# Substitutions in a minibinder against a DUF2185 protein

The target was a DUF2185 domain-containing protein from Comamonadaceae.

Target sequence: MTWNFLQPRNLAVITTNRVVAGENEVLHVSHDEDDGGWQFLDGAAFAEADALVVGLGRMIDSDPTLAELADLPEGFVAKRRSKSDAWVRERRV

Starting minibinder sequence: SRRLELLKLAIKLAASDDDLRDLIEYLRDQEKLTREEIAEGVKVKAGGDAELYSEYSEIVREVFEER

Predicted structure:
């Protein structure tokens, strides 16, 4: 598999306990402009207690549809209604 | 240091042993943390559990001794 992200596979990224458990899909992705960090969230209400850290590569391996977002610029968010829907990108203001 | 504290929080939040290994490699290579600094975070992650500490310490050893 070709690795298209500029960041390495072992980049620490934030996700939710529900995503790791396989209970929810990743529906909201952000590439943060302040620190270049990535978040892969399920779109539900998100509290600090829900947060987990995973390697970027493992996130992509578990859901290859995320690989499309390798070129998401810093300061942007991508959202979709379901795993089968297209991503909609927008600048975070 | 605030940066060091945030990096230790990330260690605590690692979702699995595989994620912890990835994070330790990243911290060694990109953030240039020492083995001792990473070991401090692993100790906090273990929370006084000797079996978890042994498990996490083995991962630290593997990452630093694989070079």
């Amino acid at each position: 598999m070709t690795w298209n992200f500029l960041q390495p596979r072992n980049l620490a990224v934030i996700t939710t306990n529900r995503v790791v458990a396989g209970e929810n899909e990743v529906l909201h992705v952000s590439h943060d402009e302040d620190d270049g960090g990535w978040q892969f969230l399920d779109g539900a209400a998100f509290a600090e207690a829900d947060a987990l850290v995973v390697g970027l590569g493992r996130m992509i391996d578990s859901d290859p549809t995320l690989a499309e977002l390798a070129d998401l610029p810093e300061g942007f968010v991508a959202k979709r209604r379901s795993k089968s829907d297209a991503w909609v990108r927008e600048r975070r203001v | 240091s605030r940066r060091l504290e945030l990096l230790k929080l990330a260690i605590k939040l690692a979702a699995s042993d595989d994620d912890l290994r990835d994070l330790i490699e990243y911290l060694r290579d990109q953030e240039k943390l020492t083995r001792e600094e990473i070991a401090e975070g692993v100790k906090v992650k273990a929370g006084g559990d000797a079996e978890l500490y042994s498990e996490y310490s083995e991962i630290v050893r593997e990452v630093f001794e694989e070079r």

All structures and binding effects described here were predicted by computation, not measured.

## 1. L13R

Replacing the binder's L13, in helix 1, with arginine gave a design that ranked far worse than the starting incumbent. The leucine had rested against target strand residues L52 and V53, and its backbone had hydrogen-bonded to that of V53. With arginine, the binder could not be placed reliably. A bulky, charged guanidinium group may be hard to accommodate beside this nonpolar patch.

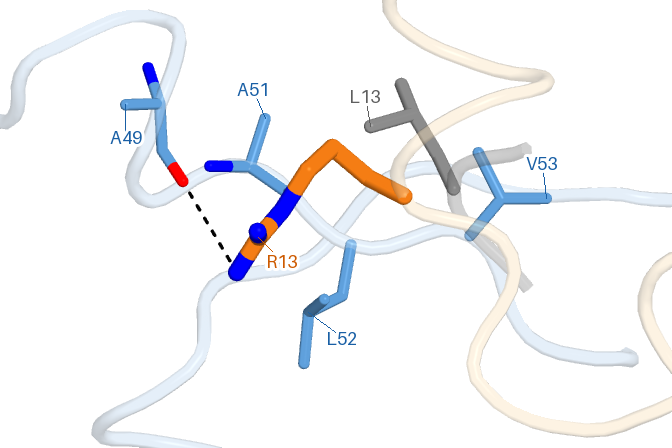
L13R beside target A49, A51, L52 and V53, with the old side chain in gray, the new one in orange and target residues in blue. Only one of the repeated predictions is pictured each time, with dashes for its possible hydrogen bonds; a bond that most other predictions lack is treated as absent in the text.

## 2. L23F

L23F, in binder helix 2, ranked lower than the incumbent. Leucine had only grazed target A12, and phenylalanine left the binding mode uncertain. A light contact need not mean spare room, and the rigid ring may have crowded its surroundings.

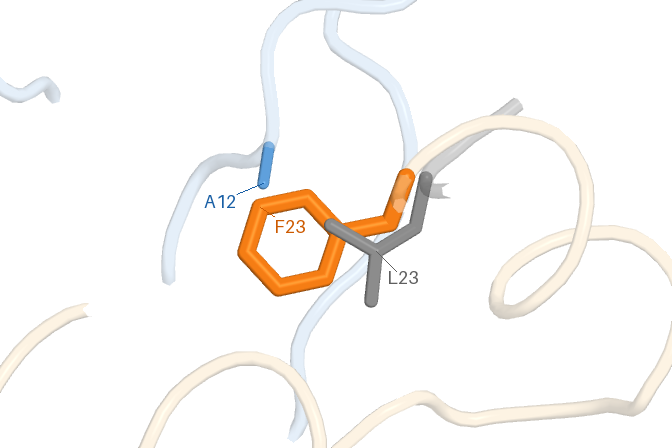
L23F shown with target A12.

## 3. E25A

The helix 2 substitution E25A was predicted to weaken binding. Glutamate had made only marginal contact with target N10, and the alanine design had no dependable placement. So faint a contact does not readily explain the loss.

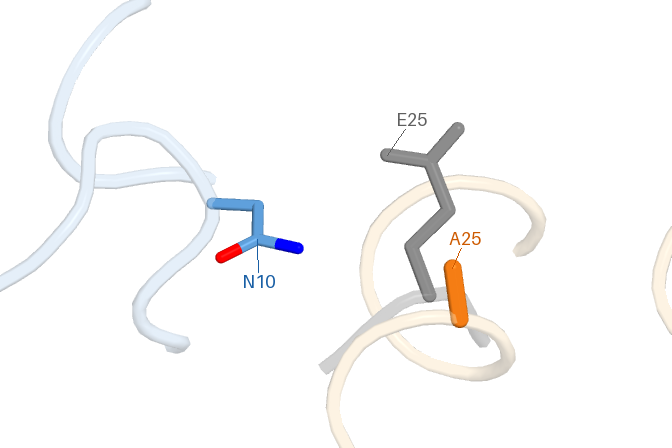
E25A shown with target N10.

## 4. S16N

In the loop after binder helix 1, S16N ranked worse. Serine had hydrogen-bonded to target R58, whereas asparagine yielded no trustworthy complex. Asparagine can also accept a hydrogen bond, so size or geometry may have mattered more than polarity.

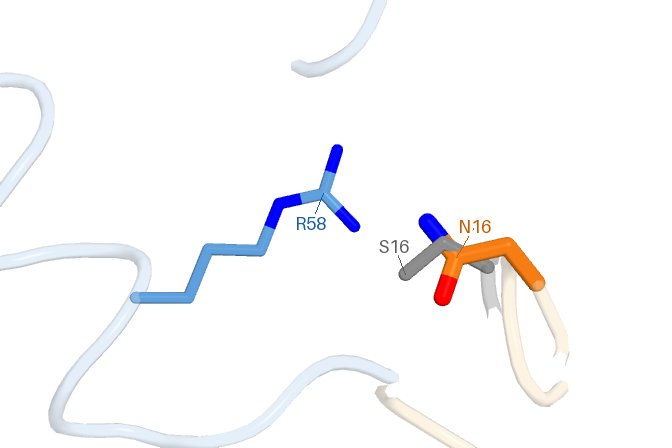
S16N beside target R58.

## 5. S16W

At the same loop position, S16W ranked far lower than the incumbent. It removed the hydroxyl that had bonded to target R58, and no clear binding mode emerged. Taken with the asparagine result, this suggested a tight space in which a larger side chain costs more.

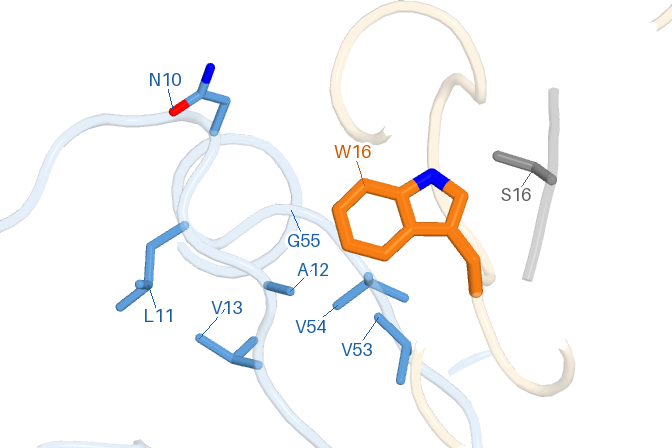
S16W laid onto the incumbent's pose, with target N10 to V13 and V53 to G55.

## 6. L13V

Back in helix 1, L13V was predicted to weaken binding greatly. Where leucine had lain against target L52 and V53, valine gave no reliable interface. Being hydrophobic was evidently not enough. Valine is shorter and branches next to the backbone, which may have reduced its reach or disturbed the helix.

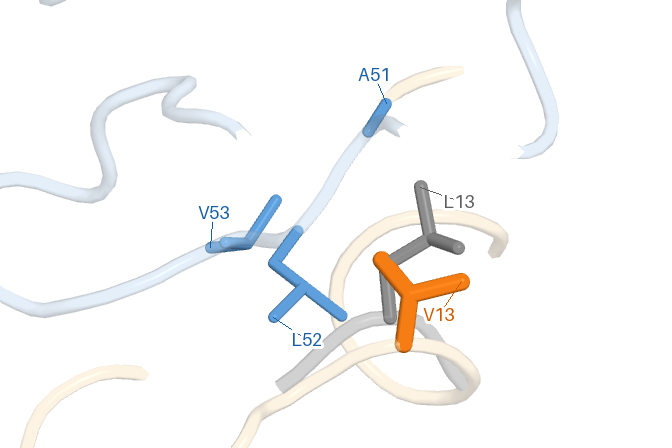
L13V with target A51, L52 and V53.

## 7. A10V

A10V, also in helix 1, ranked about level with the incumbent and was not kept. Alanine had just brushed target V53, and valine packed against it. The added nonpolar contact was apparently too modest to make a difference.

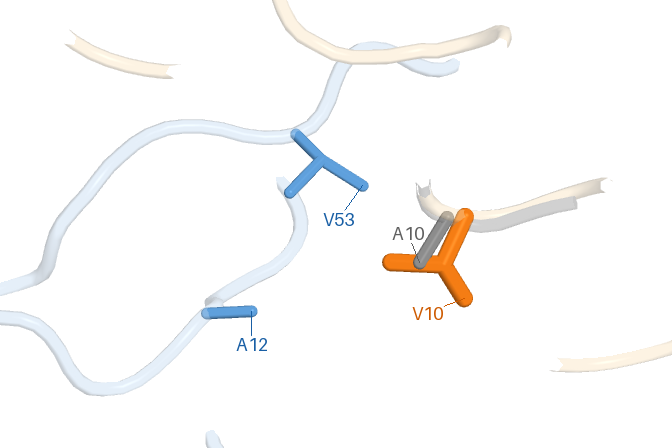
A10V with target A12 and V53.

## 8. D18E, D22E, E25N and Y26W

Combining D18E, D22E, E25N and Y26W in helix 2 produced a design that ranked far worse. In the incumbent, D18 had formed a salt bridge with target R58. Binder D22 and Y26 had leaned on target loop residue N10, with Y26 also covering L11 and E25 skimming N10. The altered helix gave no convincing complex, and the loss could not be assigned to any one substitution.

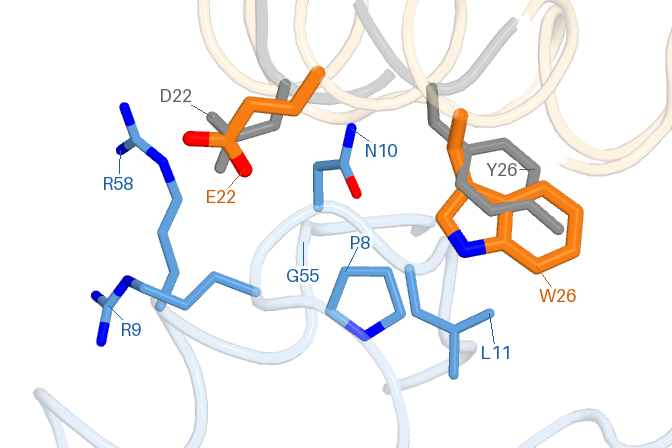
Y26W and D22E with target P8 to L11, G55 and R58.

## 9. D19Y

D19Y, in helix 2, ranked lower. Aspartate had nestled against target V54 and R58, hydrogen-bonded to the G55 backbone and formed a salt bridge with R58. The tyrosine design could not be positioned with confidence. Its large ring probably could not put a polar group where the short aspartate had held one.

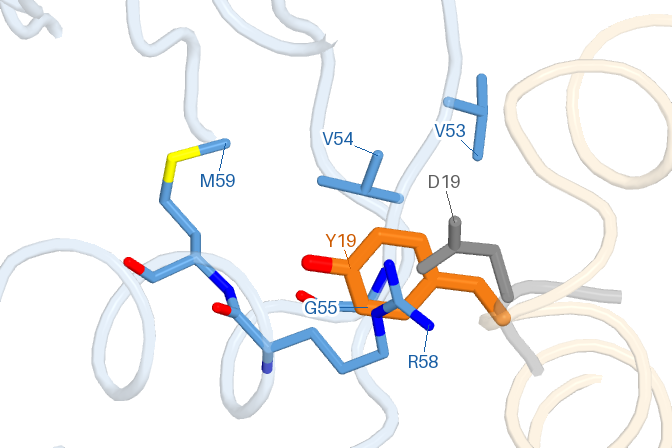
D19Y laid onto the incumbent's pose, with target V53, V54, G55, R58 and M59.

## 10. A14K

A large drop in predicted binding followed the loop substitution A14K. Alanine had made only glancing contact with target V53, and lysine left the interface unresolved. Binder neighbours L13 and A15 had both hydrogen-bonded to the V53 backbone, so a long, charged residue between them may have upset that pairing.

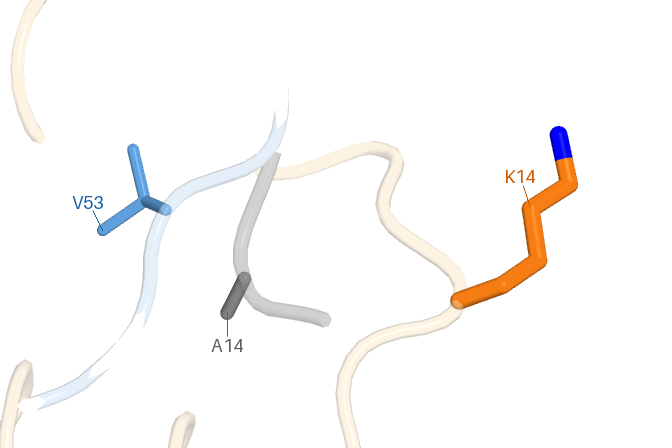
A14K overlaid on the incumbent's pose, with target V53.

## 11. D19E

Lengthening the helix 2 aspartate through D19E made the design rank far worse. The negative charge remained, but no reliable arrangement replaced the old contacts with target V54, G55 and R58. The extra methylene may have pushed the carboxylate out of line with the G55 backbone, suggesting that length mattered more than charge.

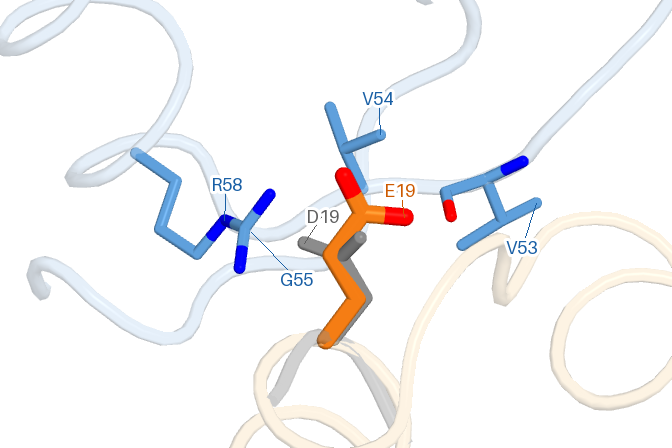
D19E overlaid on the incumbent's pose, with target V53, V54, G55 and R58.

## 12. L13F

With L13F in helix 1, the design ranked lower, though the loss was smaller than with arginine or valine. Leucine's fit against target L52 and V53 again gave way to an uncertain complex. Phenylalanine offers ample nonpolar surface, but its flat ring may have been a poor shape for the site.

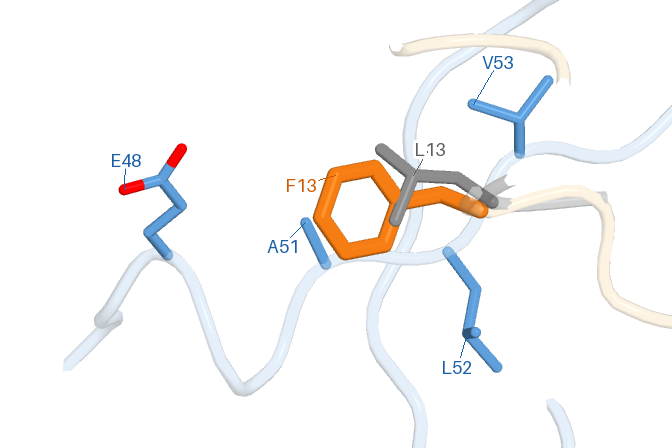
L13F with target E48, A51, L52 and V53.

## 13. S54A

S54A, in binder helix 4, left predicted binding essentially unchanged and was not carried forward. Neither serine nor alanine made lasting contact with the target, consistent with a tolerant position away from the interface.

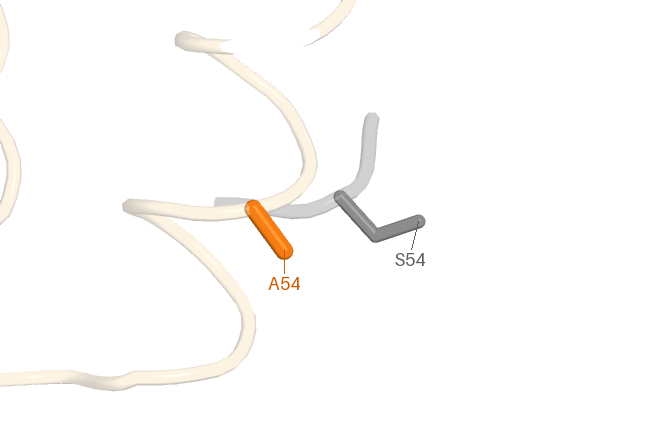
S54A, with no target residue near enough to draw.

## 14. A10L

The helix 1 substitution A10L ranked better and became the incumbent. Leucine packed against target V53, which alanine had scarcely reached. Valine had also made that contact without a gain, so leucine's longer reach or greater preference for helices may have supplied the advantage.

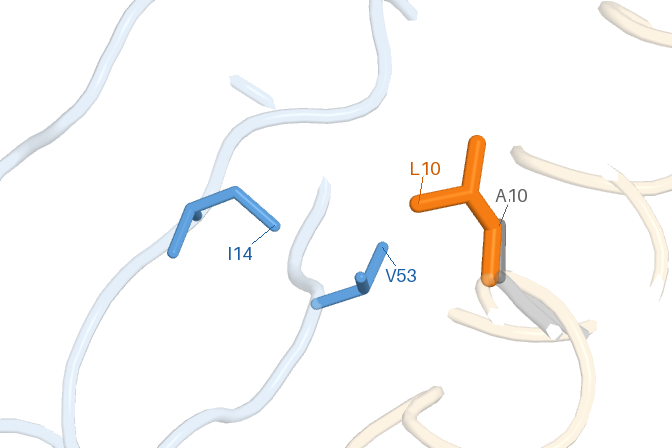
A10L with target I14 and V53.

## 15. D18R

Made in helix 2 of the A10L incumbent, D18R was predicted to weaken binding sharply. In that incumbent, D18 had rested against target R58 and hydrogen-bonded to it through its own backbone. The arginine design had no credible placement, plausibly because it brought a bulky positive group up against another.

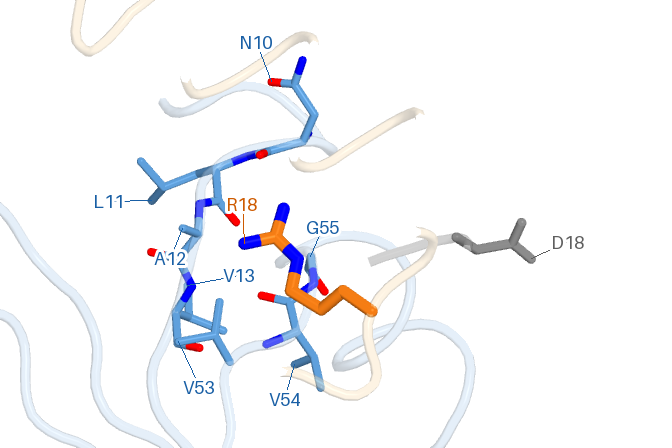
D18R laid onto the incumbent's pose, with target N10 to V13 and V53 to G55.

## 16. L33V

L33V, in a binder loop, ranked higher and was kept alongside A10L. Neither side chain touched the target consistently, but binder Y26 regained the contact with target N10 seen in the starting design. The loop change may have shifted helix 2, though the contacts offered no direct explanation.

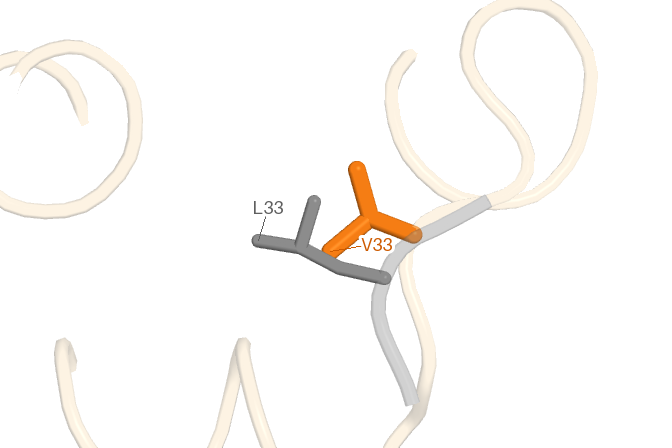
L33V, with no target residue near enough to draw.

## 17. L13K, D19N, E51A and S54A

Together, L13K in helix 1, D19N in helix 2, and E51A and S54A in helix 4 were predicted to strengthen binding. All were carried into the new incumbent.

Lysine preserved leucine's packing against target L52 and V53 and the backbone bond to V53. It lost a contact with target A51 but added hydrogen bonds to the backbone of target E48 and A49. Its slender chain could apparently cover the nonpolar patch while its amino tip reached carbonyls beyond, a fit that arginine's broader tip may not have allowed. Lysine was never tested alone, however.

Asparagine retained the contact with target V54 and the hydrogen bond to the G55 backbone. It gave up the packing and salt bridge with target R58, while binder D22 gained contact with that arginine. The helix 4 positions had no persistent target contacts before or after. This design alone could not show which substitution helped.

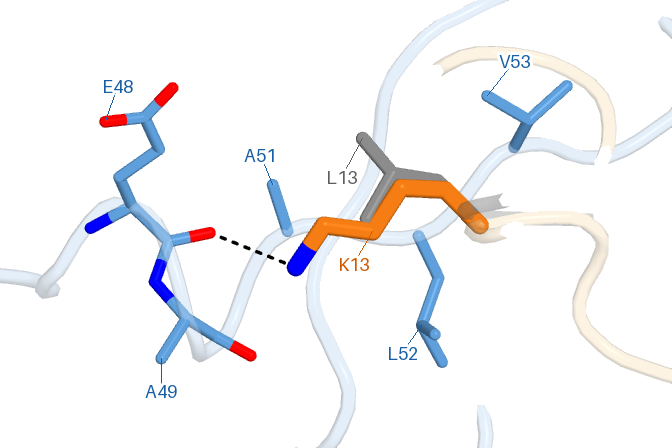
L13K with target E48, A49, A51, L52 and V53.

## 18. N19D

The reversion N19D, in helix 2, ranked worse, so asparagine stayed. Aspartate kept the contacts with target V54 and G55 and recovered its packing and salt bridge with R58, and binder S16 also gained a hydrogen bond to R58. In exchange, binder D18 lost its salt bridge, and both D18 and D22 stopped packing against R58.

This comparison isolated position 19 and favored asparagine in this background. The binder's aspartates may have competed for the same arginine, so that adding a salt bridge in one place cost more elsewhere.

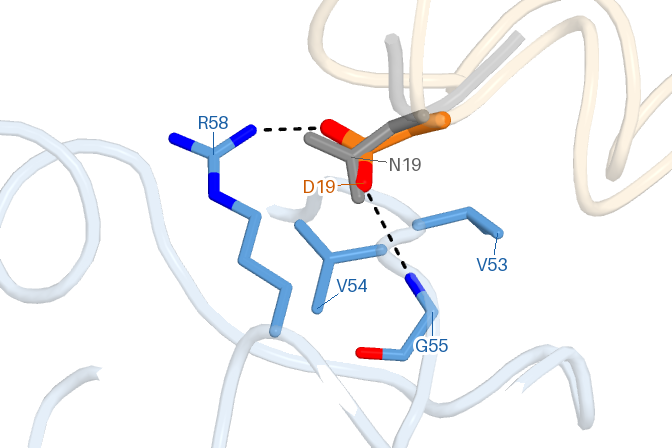
N19D with target V53, V54, G55 and R58.

## The final design

The best design overall was design 17, which carried A10L, L13K, D19N, L33V, E51A and S54A. It ranked far better than the start, and its interface was predicted with confidence.

Final sequence: SRRLELLKLLIKKAASDDNLRDLIEYLRDQEKVTREEIAEGVKVKAGGDAALYAEYSEIVREVFEER

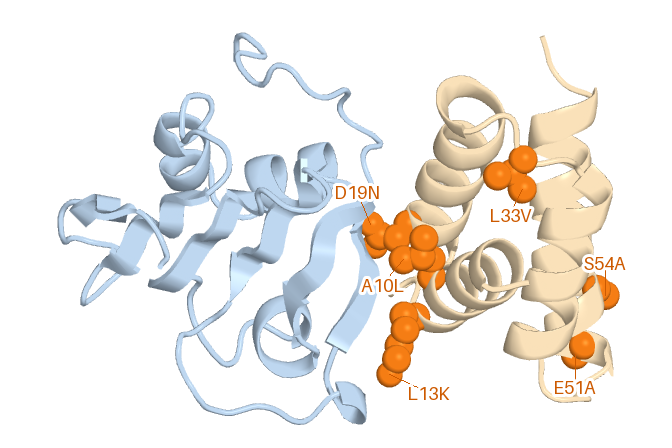
The whole final complex, with the target in pale blue, the binder in pale orange and side chains that differ from the start as orange spheres.

## What this target wants from a binder

The predictions favored a binder that paired its backbone with target V53 through positions 13 and 15, while covering the nonpolar surface of L52 and V53. Position 13 accommodated leucine or, in the best combination, a lysine that also reached the backbone of target E48 and A49. Arginine, valine and phenylalanine all ranked lower there. Nearby, leucine was preferred at binder position 10, and the small A14 and S16 fared better than the larger replacements tried.

On helix 2, the predictions favored a short polar side chain at position 19, best of all asparagine, to sit against target V54 and bond to the G55 backbone. In the final model, aspartates at binder positions 18 and 22 formed the salt bridges with target R58, and Y26 lay against target P8, N10 and L11. The changes to avoid, by these predictions, were added bulk at positions 14 and 16, arginine at 18, and longer side chains at 19. Even the lightly engaged L23 and E25 were better retained than swapped for phenylalanine and alanine.